Variants of a minibinder against a phage protein

The starting design was a 90-residue minibinder modelled against a phage protein from Gammaproteobacteria, possibly a single domain of it. Every structure and outcome here came from computation, not from measurement.

Target sequence: MKAQAYPPSVIRKGAVLYAALYYISDDDKAKVEVTEWIVRSIQKRRNSTSDQRYVNLAQKLDGITWGKRSRKNGDFGWLPSIPSWCLKQFREGGELPFGVYTTRLAALKFAKVSLQEEVQYCEAELKKAQTAEDTQELQEELAENQRLLKAAGAMVKREQNKKKRG

Starting binder sequence: MSRKERIIKILKLALIVLKNPSRLARIIIEKGEENPKQAIKDIKKIIKKAGVEVELDDLELERILDFVLFLFKVQNGEAKPEEYDFSFFE

Binder R23, K31, K41, K44, K45 and K49 formed salt bridges with acidic target residues, among them D26, E118, E141 and E144. Binder N35, K37, Q38 and K41 lay along the target strand from L21 to I24. Binder E33, P36, E62 and L65 gathered around target W85, and binder F88 rested on the neighbouring target loop at I82 and P83.

The first variant combined K41R and D58Q, and computed binding went up. In binder helix 3, R41 kept the lysine's contacts with target I24 and E144 and added a hydrogen bond to the I24 backbone. Position 58 made no steady contact either way. Arginine's extra donors may have helped, though the edits were not separated. This variant became the incumbent.

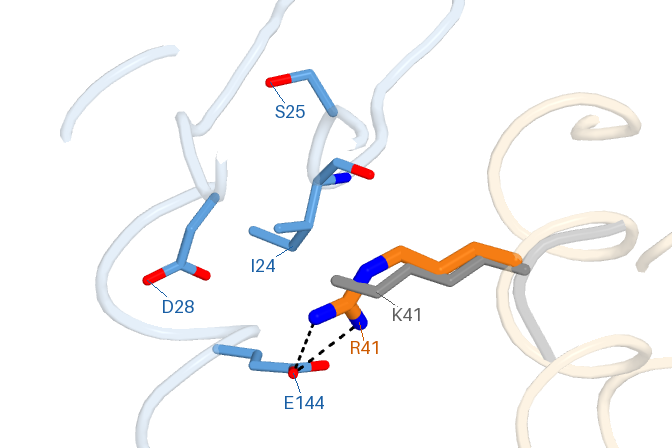
K41R beside target I24, S25, D28 and E144, with the old side chain gray, the new one orange and target residues blue. Throughout, dashed lines are the polar contacts of just the one model drawn; some don't hold up in repeat predictions, and the text doesn't count them.

With K37M and L65V, computed binding went down sharply. Binder K37 had lain against target L21 and Y23 and paired with target E33, while binder L65 had touched target W85. The variant could not be placed reliably, so the lost charge and shortened hydrophobic side chain were only possible causes. Neither edit was kept.

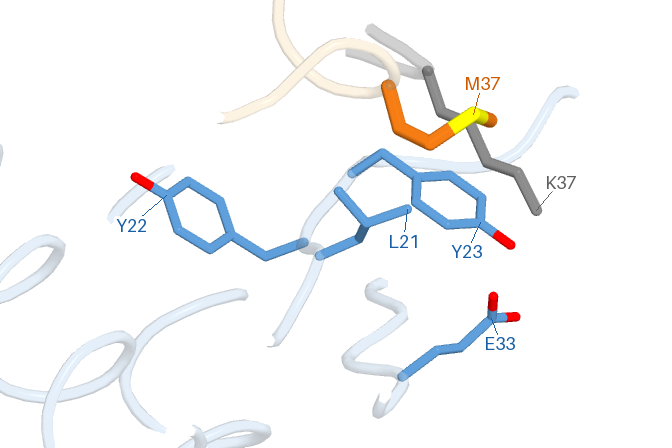
K37M with target L21, Y22, Y23 and E33.

E62Y with F89M sent computed binding far up. In binder helix 4, E62 had touched only target W85, whereas Y62 also reached target L61 and I64. An aromatic ring plausibly suited this nonpolar patch better than a carboxylate. Binder E34 and K37 gained salt bridges to target K88 and D62, respectively, while binder D66 lost its hydrogen bonds to target S84. Position 89 had no steady contact before or after, but its share was not isolated. Both edits entered the incumbent.

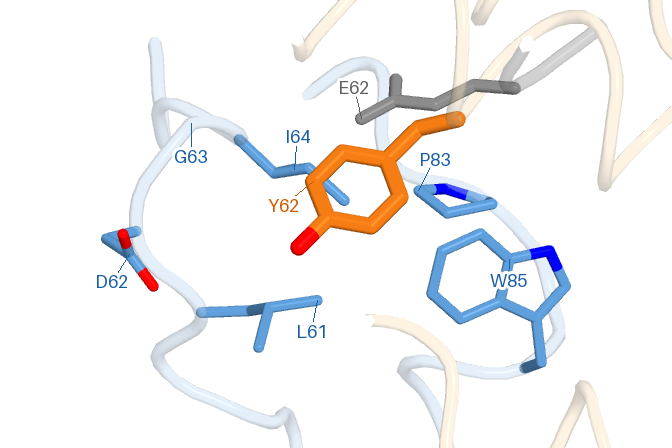
E62Y among target L61, D62, G63, I64, P83 and W85.

P36E alone brought computed binding far down. At the start of binder helix 3, proline had nestled against target L61 and W85. Glutamate kept W85, touched target L21 and hydrogen-bonded to target Q59, but the binder shifted and its Y62 lost target L61 and I64. The compact, rigid proline probably helped seat this region, and it stayed.

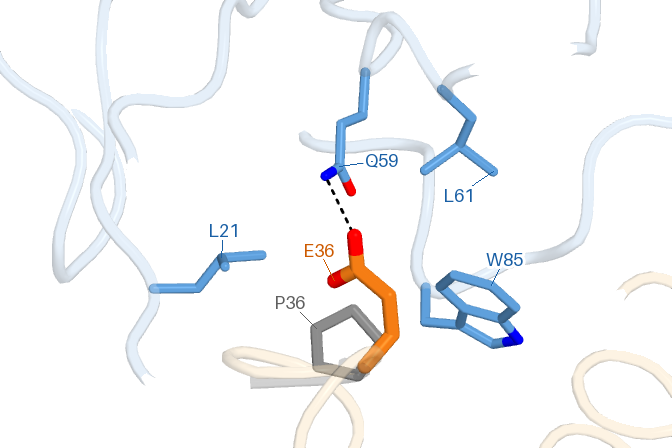
P36E near target L21, Q59, L61 and W85.

Computed binding fell steeply with Q58Y and S87L. Binder Q58 had grazed target D62 and G63, and tyrosine found no steady partner. The backbone hydrogen bond from binder S87 to target S81 gave way to leucine packing. Binder L69 lost target W85 and binder F88 lost target I64, suggesting that nearby packing was disturbed. The incumbent stood.

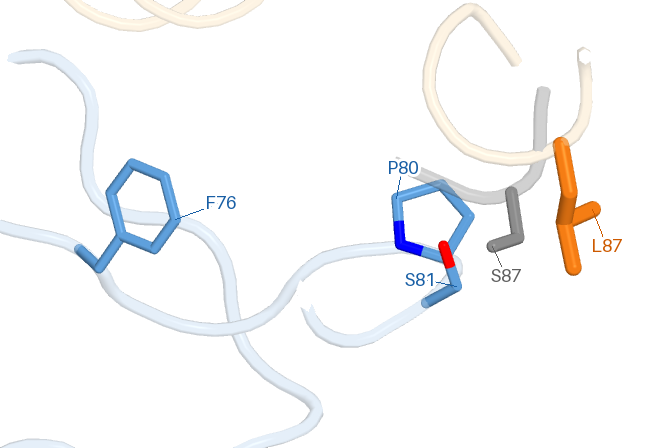
S87L with target F76, P80 and S81.

K44R and Y62I together produced a large drop in computed binding and were set aside. Binder K44 had paired with target D26, and binder Y62 had covered target L61, I64 and W85. No dependable arrangement emerged for the variant. Isoleucine may have lacked the ring's reach, but an effect of K44R could not be excluded.

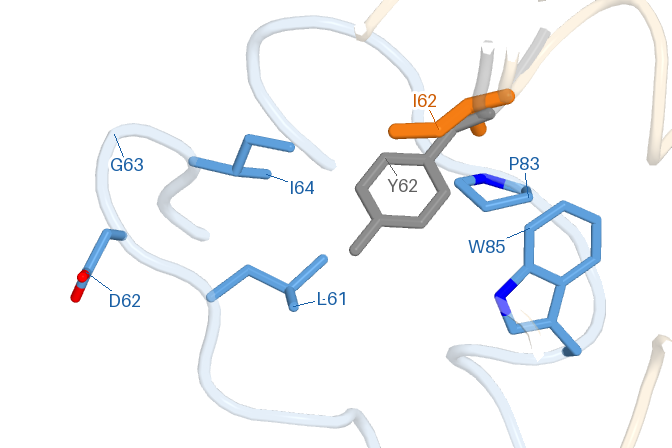
Y62I with target L61, D62, G63, I64, P83 and W85.

The single edit I27R raised computed binding. In binder helix 2, isoleucine had only brushed target E141, whereas arginine formed a salt bridge with target E144. A long, positive side chain seemed a better match for this acidic helix. Elsewhere, binder R23 gained packing against target E137, and binder R41 took over from Q38 in bonding to the target I24 backbone. I27R was carried forward.

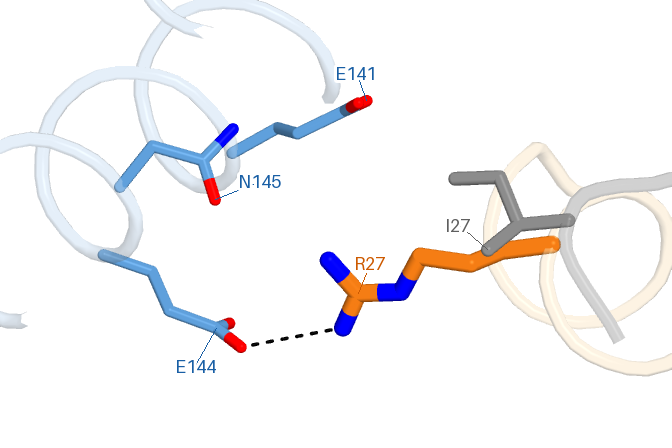
I27R facing target E141, E144 and N145.

Under K31L and L59N, computed binding went down. Binder K31 had formed a salt bridge with target E118, which leucine scarcely reached. Binder position 59 only skimmed target G63 in either form. The missing charge pair was the likelier cause, though untested alone, and the incumbent was retained.

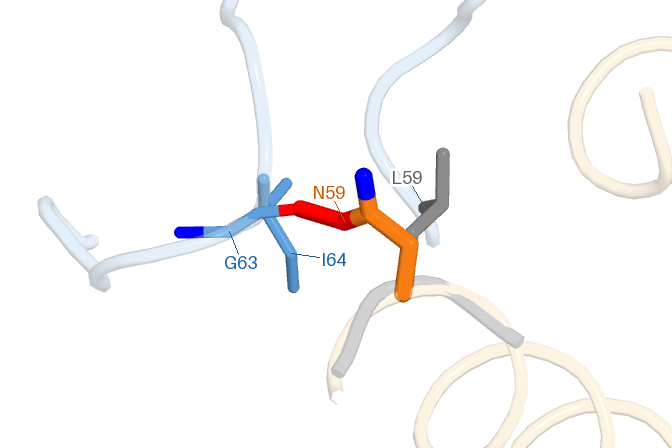
L59N beside target G63 and I64.

Pairing K37H with S87M lowered computed binding greatly. Binder H37 still lay against target L21 and Y23 but lacked lysine's salt bridges to target E33 and D62. Histidine, shorter and mostly neutral, was probably a poor partner for those acids. Binder position 87 remained marginal near target S81, and binder R41 lost its hold on target I24. Both edits were dropped.

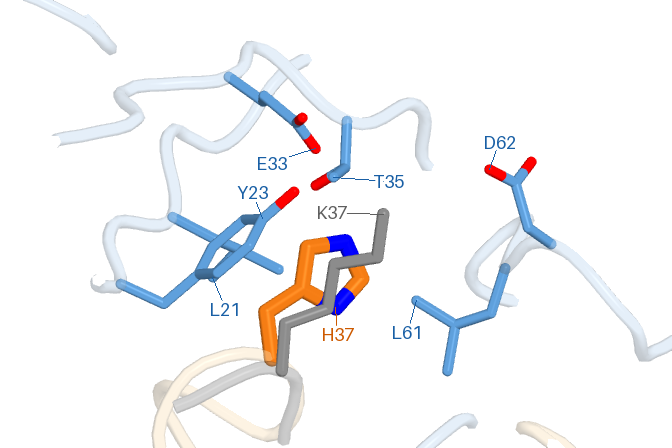
K37H among target L21, Y23, E33, T35, L61 and D62.

Q38F and F88I took computed binding far down. Binder F38 extended the glutamine's contact with target Y23 to target Y22 and L148. However, binder F88 had spanned target I64, S81, I82 and P83, and isoleucine merely grazed S81. That loss may have outweighed any benefit at position 38. The incumbent was unchanged.

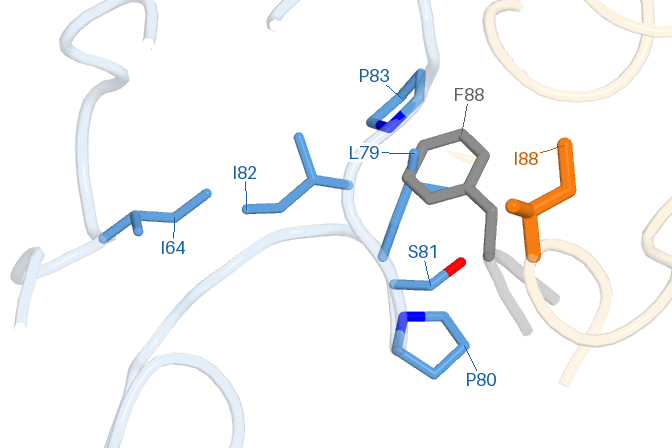
F88I with target I64, L79, P80, S81, I82 and P83.

For D66L with F88Q, computed binding was much lower. Binder L66 packed against target W85 where aspartate had hydrogen-bonded to it, and binder Q88 made only glancing contact with target I82, P83 and S84. A flexible polar side chain seemed a poor substitute for the phenyl ring, although either edit could have contributed. Neither was adopted.

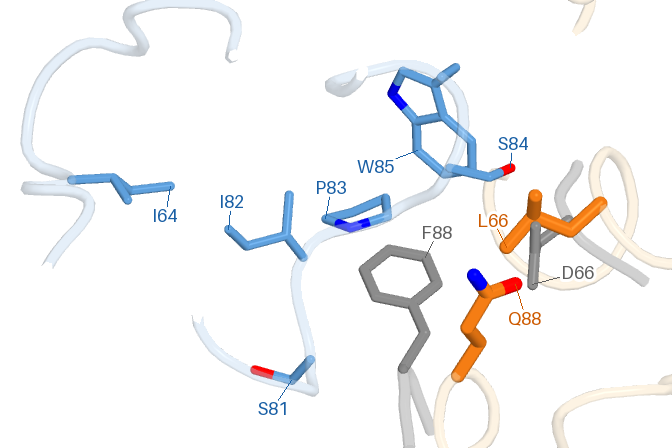
F88Q and D66L near target I64, S81, I82, P83, S84 and W85.

On its own, F88R moved computed binding down. Arginine gave up the ring's packing on target I64, S81, I82 and P83 for a faint touch on S81, and binder D66 lost its hydrogen bond to target W85. This isolated edit supported the idea that the site preferred a nonpolar ring. F88 remained.

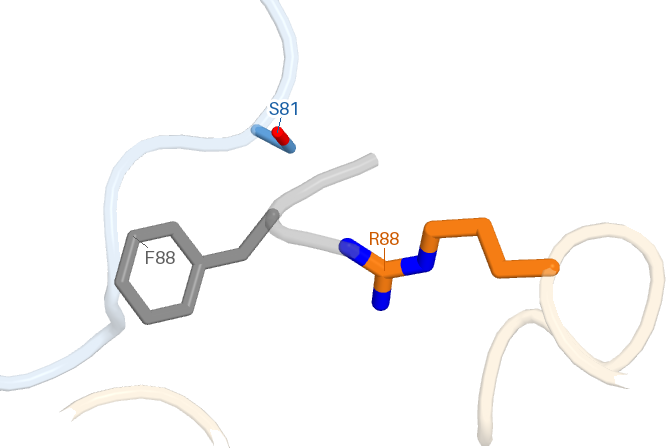
F88R near target S81, with the old binder laid onto the new pose.

R27K with F88Y drove computed binding down by a wide margin. Binder K27 paired with target E141 instead of E144. Binder Y88 kept target I82 and P83 but lost I64 and S81, perhaps because its hydroxyl was hard to accommodate. Both edits were chemically conservative, yet both altered contacts, so the cause remained unresolved. The incumbent held.

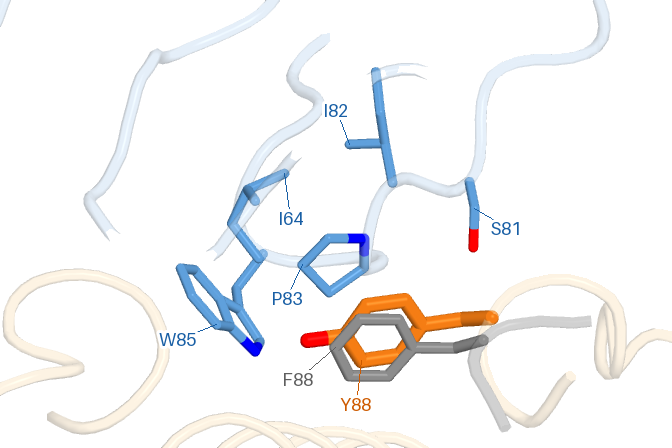
F88Y with target I64, S81, I82, P83 and W85.

After R23E and D66I, computed binding dropped heavily. Binder R23 had formed a salt bridge with target E141, and glutamate put a like charge beside it despite hydrogen-bonding to target Y121. Binder I66 traded a hydrogen bond to target W85 for packing. The binder shifted, and its E33 and P36 came away from target W85. Charge repulsion was a plausible contributor, and the pair was discarded.

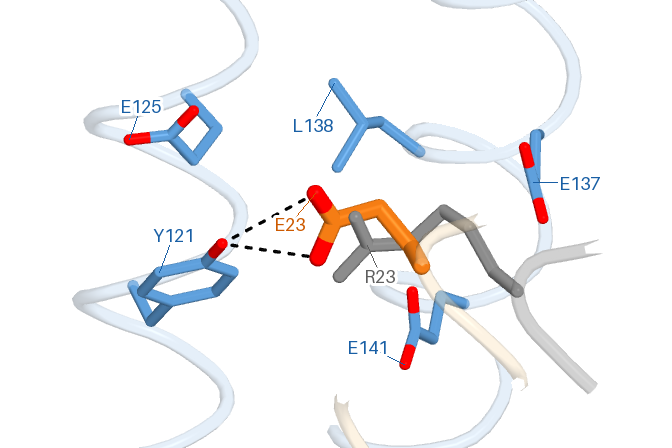
R23E facing target Y121, E125, E137, L138 and E141.

N35M and R41T left computed binding about level. Binder M35 exchanged a hydrogen bond to the target Y22 backbone for packing on target L21 and Y22. Binder T41 kept the hydrogen bond to the target I24 backbone but lost the packing there. The edits may have been individually tolerated or may have offset each other. The incumbent stayed.

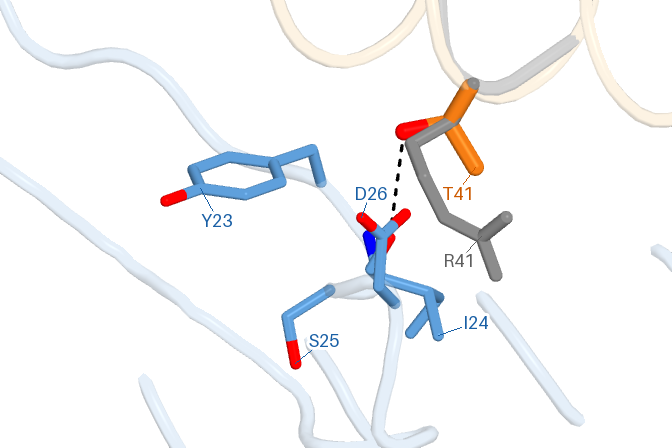
R41T beside target Y23, I24, S25 and D26.

The best design overall carried I27R, K41R, D58Q, E62Y and F89M. Its computed binding was far above that of the start, and its interface was predicted with confidence.

Final binder sequence: MSRKERIIKILKLALIVLKNPSRLARRIIEKGEENPKQAIRDIKKIIKKAGVEVELDQLELYRILDFVLFLFKVQNGEAKPEEYDFSFME

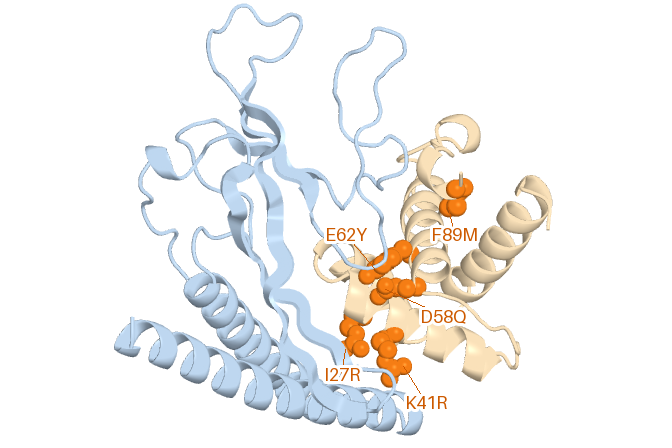
The whole final complex, with the target pale blue, the binder pale orange and side chains that differ from the start as orange spheres.

The predictions favored a binder that combined positive charge with fitted nonpolar packing. Binder R23, R27 and K31 met target E141, E144 and E118, while binder K37 paired with target E33 and D62 and binder K44 with target D26. Around target L61, I64 and W85, the preferred binder residues were proline at 36 and tyrosine at 62, with L65 alongside. Phenylalanine at binder 88 best covered the target loop from S81 to P83. Binder positions 35 and 41 appeared more permissive, at least when changed together.

The clearest things to avoid, from single edits, were glutamate at binder 36 and arginine at 88. With less certain attribution, paired edits also argued against removing or reversing the positive charges at binder 23, 31 and 37, shrinking 62 or 65, and replacing F88 even with tyrosine.